Engineer: The binder covers a patch of helices, strands and a proline-containing loop on a PadR family transcriptional regulator from Cellulomonas. The binder is a 77-residue minibinder.
Target: MEPTAEGVLTQMRKGVLEFCVLAYLRSGPAYGLEIATELGRHESLFTSEGTLYPLLARLRKQGWVETTWQESRSGPPRRYYSLTDEGRAAVRTFAAIWVPFSEGVDAVLGKAS
Starting binder: GLSPEELEDLAFYQVFVSERRIAEAQEQIALPPSEWDEKLRKELITFFEEKIPLFKQYGILQDQIPWFEMFIAKLRQ

Structure prediction before any mutation:
């Protein structure tokens, strides 16, 4: 079976999306729908809620995010995700590596004849 | 019965899957009823009605229940 663009993109997102979530949380706590909405603004990063929840659960189990229940004056209490110190370190590492990594990929792709 | 960890995981999952429906209910209720989407209204009522007994059964998310009851009451007007 020939690969589809969607299938390839799904594989490319593996391991990257978790750092996109962490990077988003640098700006402050967010709840699941806010995170899903932000990722959905970027076609290449789009994911389903069925993918996002296991990812968030994994990040919490790893100790990279923590959660709190916060009251809302206009609706039910929400579960907010915040970066831990370990999560901040993880996204800093990813950001530092991303540039030389992406440059390496571009260089290899540019050498194709 | 579920362990304390399994109950915590269930509560986290149920909050996550409820968030879009909660936002949709709040958006509908903020509009005059004449502007409501009838199909969405029925879907929201069904969703909240199904979740309340689940939350009661497992003793989770008890603080969500009064909000869900209020959404149902408003959407049925």
């Amino acid at each position: 079976m020939e690969p589809t663009a969607e299938g390839v993109l799904t594989q490319m997102r593996k391991g990257v999306l978790e750092f996109c979530v962490l990077a988003y949380l640098r700006s402050g706590p967010a709840y699941g729908l806010e995170i899903a909405t932000e990722l959905g603004r970027h076609e290449s990063l789009f994911t389903s809620e069925g993918t996002l929840y296991p990812l968030l659960a994994r990040l919490r189990k790893q100790g990279w995010v923590e959660t709190t229940w916060q009251e809302s004056r206009s609706g039910p209490p929400r579960r907010y995700y915040s970066l831990t110190d370990e999560g901040r370190a993880a996204v800093r590492t990813f950001a530092a590596i991303w540039v030389p990594f992406s440059e390496g990929v571009d260089a290899v792709l540019g050498k194709a004849s | 019965g579920l362990s304390p960890e399994e109950l915590e995981d269930l509560a986290f999952y149920q909050v996550f899957v409820s968030e879009r429906r909660i936002a949709e209910a709040q958006e509908q209720i903020a509009l005059p009823p004449s502007e409501w989407d009838e199909k969405l209204r029925k879907e929201l009522i069904t969703f909240f009605e199904e979740k309340i007994p689940l939350f009661k059964q497992y003793g989770i998310l008890q603080d969500q229940i009064p909000w869900f009851e209020m959404f149902i009451a408003k959407l049925r007007q």
What does each part of that patch offer?

Analyst: The helices give a greasy pocket around Leu52, Tyr53 and Leu56, with acidic Glu49 beside it and basic Arg60 and Lys61 further along. The strands add Trp69, Arg78, Arg79 and Tyr81, and the loop running from Ser72 to Pro77 is small and proline-rich. The binder's helix 1 lies along the helices and strands, while its helix 3 sits over the loop. Everything discussed here, shapes and outcomes alike, is computed from modelled interfaces, not measured by experiment.

Engineer: Start with helix 1. Glu19 touches the target's Tyr31, and its side chain hydrogen-bonds to the backbone of Gly32 and Leu33. Does Glu19Asp weaken or strengthen the predicted grip?

Analyst: Neither; the predicted grip is essentially unchanged, and the template stays as it was. Asp19 keeps Tyr31 and the Gly32 backbone bond but loses the one to Leu33. Aspartate is shorter but carries the same charge, which probably explains the small effect.

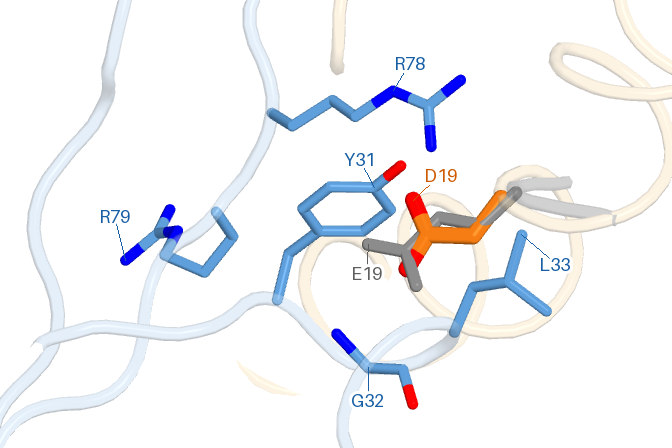
Glu19Asp near the target's Tyr31, Gly32, Leu33, Arg78 and Arg79, with the old side chain gray, the new one orange and the target blue. The close-ups each come from a single predicted structure, whose polar contacts are dashed; the text goes by what most predictions agree on, which may be fewer bonds.

Engineer: Glu8, also on helix 1, forms a salt bridge with the target's Arg60. Is Glu8Tyr worth it?

Analyst: Probably not; binding is predicted to fall, so Glu8 stays. Tyr8 lies against Arg60 and hydrogen-bonds to Arg79, but the salt bridge is gone. A likely reason is that a neutral ring doesn't replace a negative charge beside these basic residues.

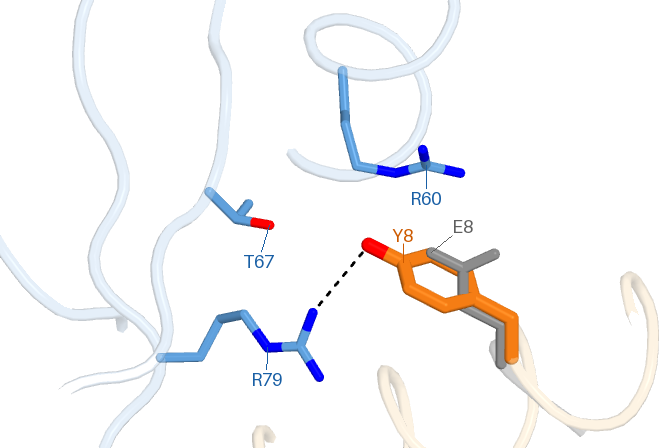
Glu8Tyr beside the target's Arg60, Thr67 and Arg79.

Engineer: Next, a variant with two changes, Glu5Asp and Phe71Glu. Glu5 has only slight contact with the target's Lys61, and Phe71, on helix 3, rests against Pro76. What's the binding verdict?

Analyst: Unfavorable: weaker binding is predicted, and neither change is kept. Neither new residue holds a lasting contact, and the side chains of Gln26 and Gln64 lose their bonds to the loop's backbone. Glutamate has no greasy surface to offer Pro76, which may contribute, but the two changes can't be separated.

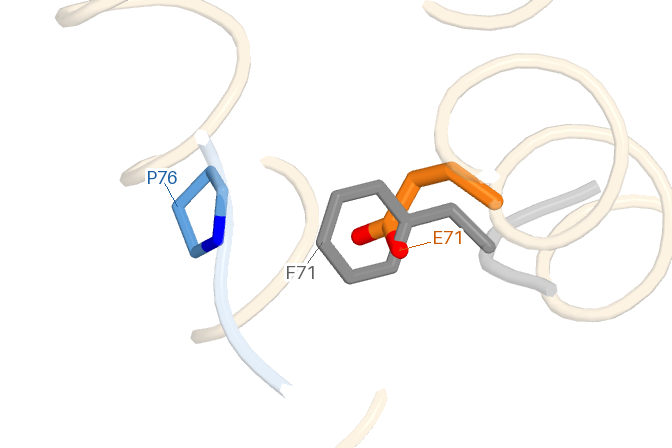
Phe71Glu next to the target's Pro76.

Engineer: Arg20 on helix 1 covers the target's Leu33 and forms a salt bridge with Glu49. Which better describes Arg20Glu: a stronger binder than the template, or a weaker one?

Analyst: A much weaker one, by prediction, so Arg20 stays. The model can't place this variant reliably, so no new contacts can be read from it. The change is alone here, and the probable reason is charge: glutamate would face Glu49, negative against negative.

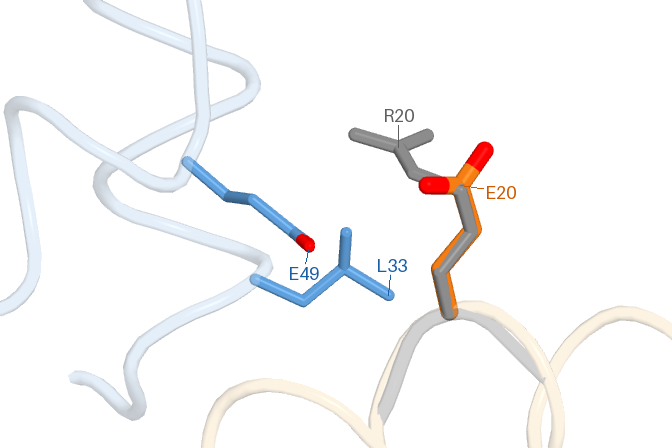
Arg20Glu facing the target's Leu33 and Glu49.

Engineer: On helix 3, Gln64 touches the target's Pro76, and its side chain hydrogen-bonds to the backbone of Pro77. Is Gln64Tyr predicted to improve on the template?

Analyst: Yes, an improvement, and Tyr64 is carried into the new template. It covers both Pro76 and Pro77 and keeps the bond to the Pro77 backbone, although Leu61 loses its contact with Trp69. The gain probably comes from an aromatic ring that suits prolines and still has a polar end.

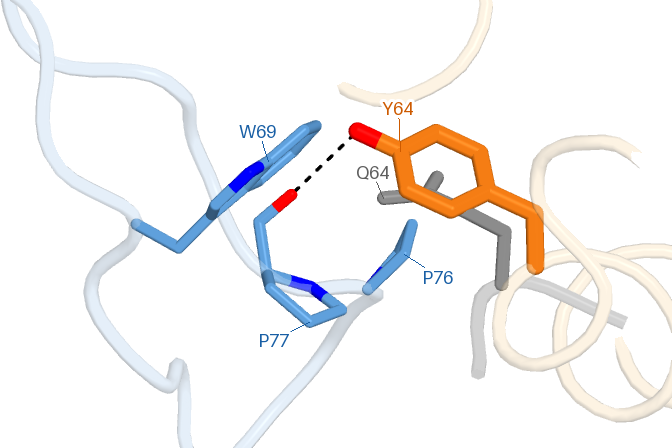
Gln64Tyr over the target's Trp69, Pro76 and Pro77.

Engineer: Now four changes together: Phe16Gln, Glu19Trp, Gln26Leu and Phe71Val. Phe16 fills the pocket formed by Gly32, Glu49, Leu52, Tyr53 and Leu56. Glu19 bonds to the backbone of Gly32 and Leu33, Gln26 bonds to Ser74, and Phe71 has no steady contact in this template. How would you describe the impact on binding?

Analyst: Strongly negative, most likely; none of the four is kept. The predicted pose is too uncertain to give new contacts. Putting a polar side chain in a greasy pocket is a plausible cause, but the other changes share the blame.

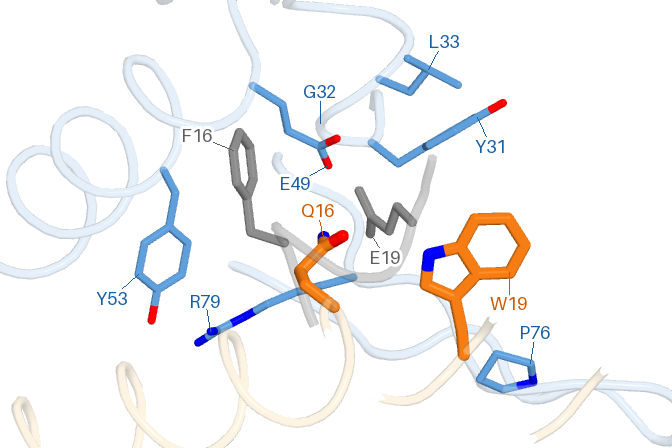
Phe16Gln and Glu19Trp near the target's Tyr31, Gly32, Leu33, Glu49, Tyr53, Pro76 and Arg79.

Engineer: Glu19Asp returns, this time with Phe12Leu. Phe12 lies against the target's Tyr53, Arg60, Trp69 and Arg79, and Glu19 still bonds to the backbone of Gly32 and Leu33. Does the pair weaken or strengthen the predicted grip?

Analyst: It strengthens it, and both changes join the template. Leu12 touches only Arg60 and Arg79, while Asp19 holds Tyr31 and both backbone bonds. Elsewhere, Glu5 pairs with Lys61, Asp9 pairs with Arg60, and Leu61 regains Trp69. The smaller Leu12 may let these neighbors settle. Asp19 alone was neutral in the starting design, which points toward Leu12 without proving it.

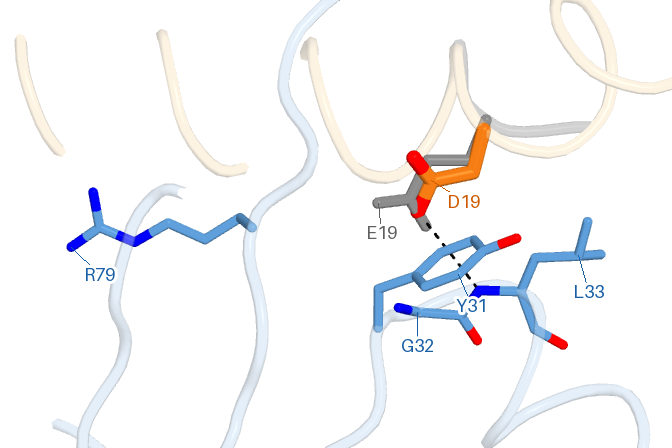
Glu19Asp beside the target's Tyr31, Gly32, Leu33 and Arg79.

Engineer: Thinking about Arg20Gln with Leu61Val. In this template Arg20 covers the target's Leu33, and Leu61, in the loop before helix 3, touches Trp69. Worth it?

Analyst: Probably not; a large fall in binding is predicted, and the template stands. Gln20 only grazes Leu33, Val61 has no steady contact, and Asp19 loses its bond to the Gly32 backbone. Both new side chains are smaller and seem to reach less of the target, though their shares can't be divided.

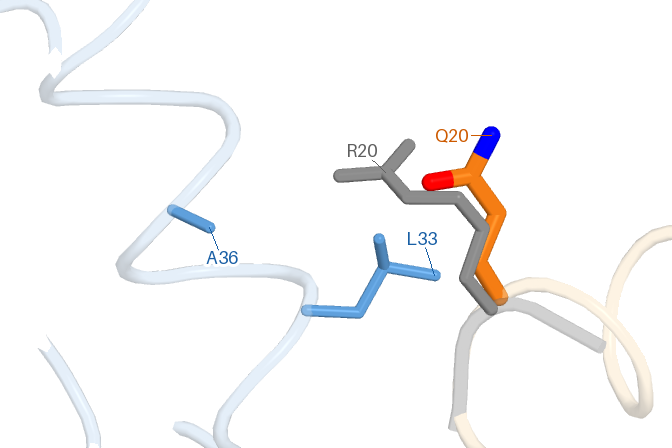
Arg20Gln by the target's Leu33 and Ala36.

Engineer: Another group of four: Glu5Asp, Arg20His, Asp63Ser and Trp67Asp. Glu5 pairs with the target's Lys61, Arg20 covers Leu33, Asp63 touches Pro77, and Trp67 on helix 3 spreads over Ser74, Gly75 and Pro76. What's the verdict?

Analyst: Unfavorable: far weaker binding is predicted, and nothing is carried forward. The new side chains have no dependable placement. Losing the broad Trp67 surface over the loop probably hurts, but the group doesn't isolate it.

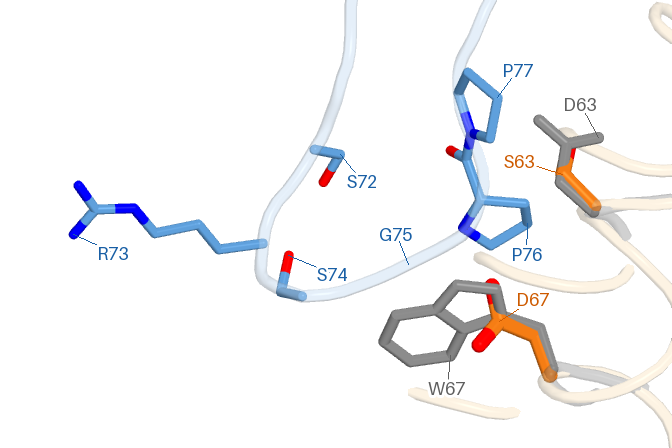
Trp67Asp and Asp63Ser, laid onto the template's pose, near the target's Ser72, Arg73, Ser74, Gly75, Pro76 and Pro77.

Engineer: Two gentler changes, Leu12Ile and Phe16Tyr. Leu12 touches the target's Arg60 and Arg79, and Phe16 fills the pocket around Leu52, Tyr53 and Leu56, also touching Gly32 and Glu49. Is this variant a stronger binder than the template, or a weaker one?

Analyst: Neither; it is predicted to bind about equally, so the template keeps Leu12 and Phe16. Ile12 keeps the same contacts. Tyr16 keeps all of Phe16's and adds a side-chain bond to the Glu49 backbone. Size and greasiness barely change, which fits the flat result.

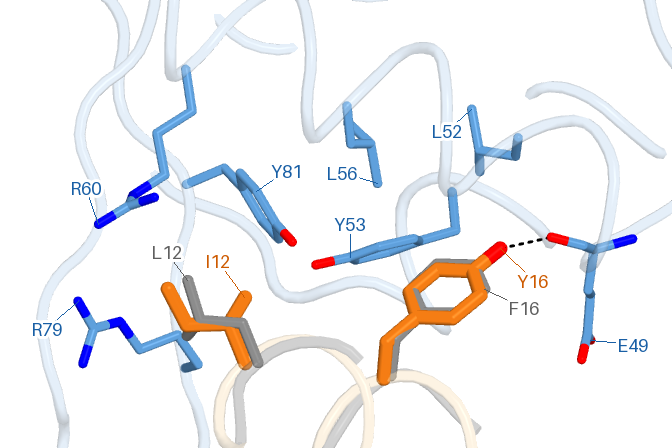
Phe16Tyr and Leu12Ile around the target's Glu49, Leu52, Tyr53, Leu56, Arg60, Arg79 and Tyr81.

Engineer: Next, Val17Ile, Gln28Glu, Pro32Gly and Tyr64Trp together. Val17 just grazes the target's Glu49, Gln28 and Pro32 touch nothing steadily, and Tyr64 covers Pro76 and Pro77 and bonds to the Pro77 backbone. Is the variant predicted to be an improvement?

Analyst: No, a large step backward, and the template is unchanged. Trp64 keeps every contact Tyr64 had; the one listed loss is the salt bridge between Glu5 and Lys61. That seems too little to explain so large a drop, so the cause stays open.

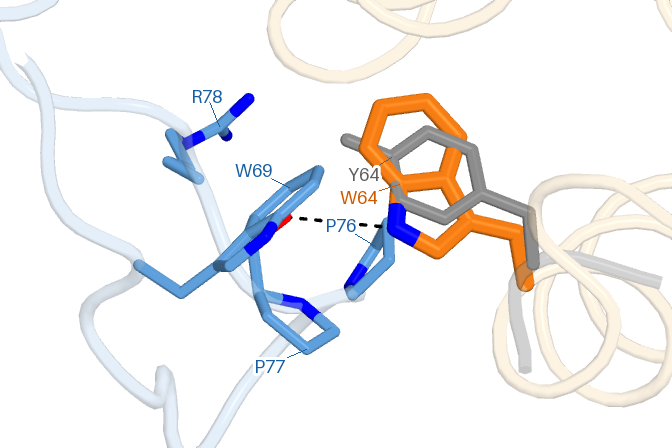
Tyr64Trp against the target's Trp69, Pro76, Pro77 and Arg78.

Engineer: Then take Val17Ile alone, at the same spot grazing the target's Glu49. What is its impact on binding?

Analyst: Negligible, most likely; Val17 stays. Ile17 has no steady contact with the target, and the two side chains are chemically close. On its own, then, this change doesn't account for the previous variant's drop.

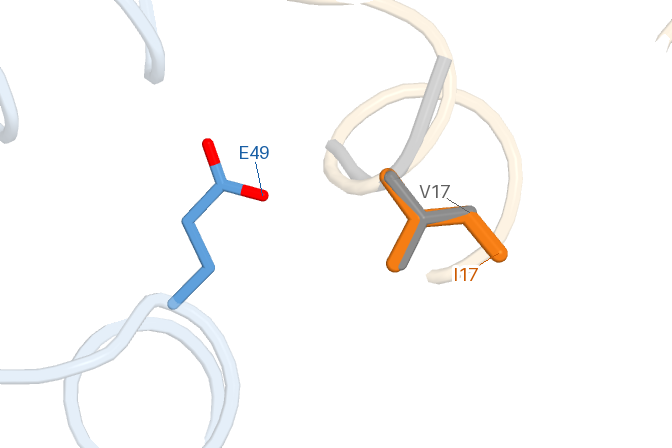
Val17Ile near the target's Glu49.

Engineer: Val17Ile comes back with Arg20Glu, Ile22Tyr and Phe71Glu. Arg20 covers the target's Leu33, while Ile22 and Phe71 both touch Pro76. Does this weaken or strengthen the predicted grip?

Analyst: It weakens it greatly, and the template holds. No trustworthy contacts emerge for the new residues. Arg20Glu is a likely contributor, since it was predicted to be very damaging alone in the starting design, but the other changes aren't cleared.

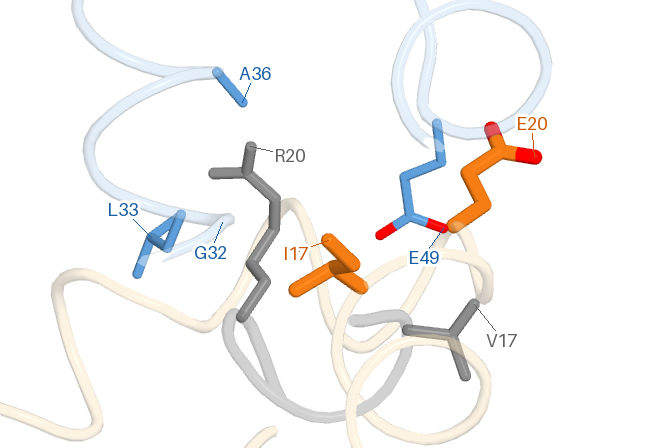
Arg20Glu and Val17Ile, laid onto the template's pose, near the target's Gly32, Leu33, Ala36 and Glu49.

Engineer: What about Val17Lys with Asp19Val? Val17 grazes the target's Glu49, and Asp19 touches Tyr31 and bonds to the backbone of Gly32 and Leu33. Worth it?

Analyst: Probably not; binding is predicted to fall sharply, and neither change is kept. The placement is again unreliable. Valine's side chain can't hydrogen-bond to the Gly32 and Leu33 backbone, a likely part of the loss, though Lys17 is untested alone.

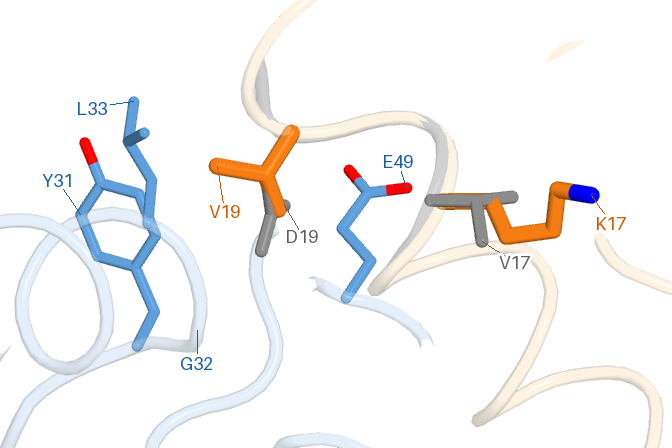
Asp19Val and Val17Lys, laid onto the template's pose, near the target's Tyr31, Gly32, Leu33 and Glu49.

Engineer: Four changes along helix 1: Pro4Lys, Ala11Glu, Leu12Tyr and Gln26Glu. Pro4 and Ala11 touch nothing steadily, Leu12 lies on the target's Arg60 and Arg79, and Gln26 bonds to Arg78 and to the Ser74 backbone. What's the verdict?

Analyst: Favorable: stronger binding is predicted, and all four enter the new template. Glu11 pairs with Arg79 and Glu26 with Arg78. Tyr12 reaches Tyr53, Arg60, Thr67 and Arg79, with hydrogen bonds to the last two. Glu5 and Glu8 lose their salt bridges, and Lys4 still touches nothing. New negative charge near the strand arginines is a reasonable explanation, but the gain belongs to the group.

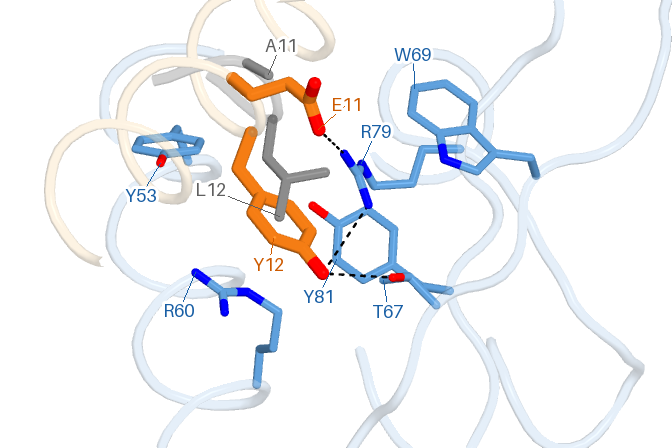
Leu12Tyr and Ala11Glu among the target's Tyr53, Arg60, Thr67, Trp69, Arg79 and Tyr81.

Engineer: From that template, Val15Gln, Tyr64Val, Trp67Thr and Phe71Leu. Val15 touches the target's Trp69. Tyr64 covers Trp69, Pro76 and Pro77 and bonds to the Pro77 backbone. Trp67 spans Ser74, Gly75 and Pro76, and Phe71 touches Pro76. Stronger than the template, or weaker?

Analyst: Much weaker, by prediction; the template stays. Gln15 gains a bond to Arg79, but Val64 keeps only Trp69, Thr67 keeps only Pro76, and Leu71 has no steady contact. Stripping aromatic surface from the loop is the probable cause, with no single change to blame.

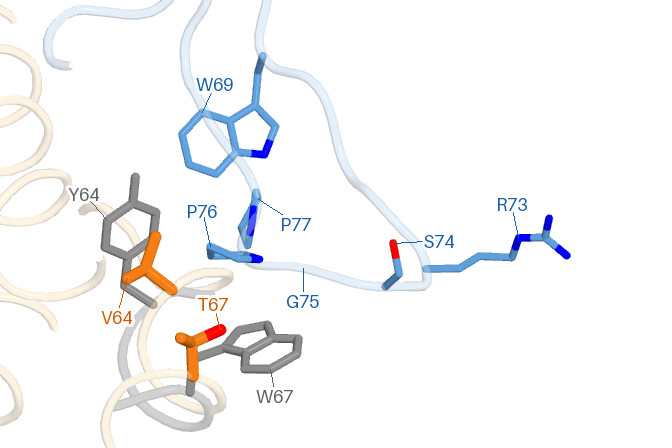
Trp67Thr and Tyr64Val over the target's Trp69, Arg73, Ser74, Gly75, Pro76 and Pro77.

Engineer: And Tyr12Leu with Arg20Asn? Tyr12 touches the target's Tyr53, Arg60, Thr67 and Arg79, bonding to the last two, and Arg20 covers Leu33 and pairs with Glu49. Is an improvement predicted?

Analyst: No, a large step backward, and neither change is kept. The new contacts can't be read with any confidence. Asparagine lacks the positive charge that pairs with Glu49, a likely factor. Leu12 served well in an earlier template, but the pair doesn't settle each share.

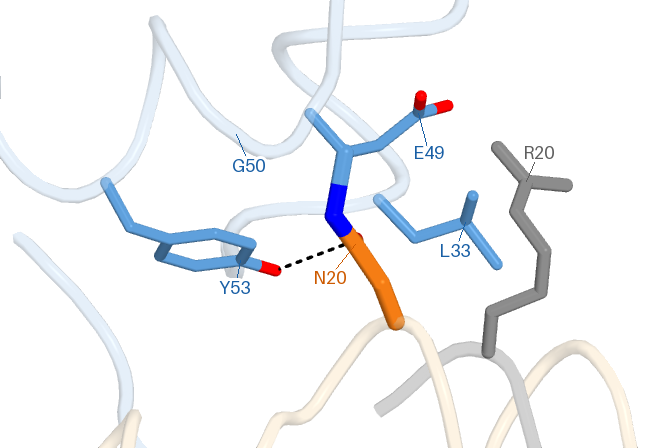
Arg20Asn facing the target's Leu33, Glu49, Gly50 and Tyr53.

Engineer: Which design ends up as the overall best?

Analyst: The variant that brought in Lys4, Glu11, Tyr12 and Glu26, on top of Asp19 and Tyr64. It is predicted to bind far better than the starting design.
Final binder: GLSKEELEDLEYYQVFVSDRRIAEAEEQIALPPSEWDEKLRKELITFFEEKIPLFKQYGILQDYIPWFEMFIAKLRQ

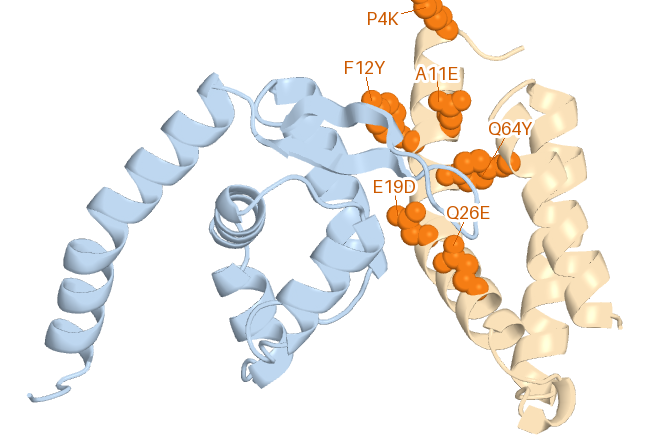
The whole final complex, with the target pale blue, the binder pale orange and the side chains that differ from the start shown as orange spheres.

Engineer: So what does this target want from a binder?

Analyst: The predictions favor four things.

First, a long positive side chain at position 20, by Leu33 and Glu49. Glutamate alone is predicted to be very damaging there, and glutamine, histidine and asparagine appear only in variants that fall sharply.

Second, a large aromatic at 16 for the helix pocket. Phenylalanine serves, and tyrosine looks tolerated. Next to it, position 19 favors a short acid that can bond to the backbone of Gly32 and Leu33; tryptophan and valine appear only in losing groups.

Third, negative charge toward the basic residues. Glu8 beats tyrosine in the starting design, and Glu11 and Glu26 arrive with a gain, though not tested singly. Position 12 is flexible: leucine and tyrosine both appear in improved designs.

Fourth, aromatic cover over the proline loop. Tyr64 is the clearest case, since it improves on glutamine by itself. Trp67 and Phe71 look worth keeping, but their replacements were only tried in groups.

What to avoid is acid at 20, and probably polar or small side chains where the aromatics sit. Position 17 matters little between valine and isoleucine. All of this is a guide to what the models prefer; whether any of these designs really binds is unknown.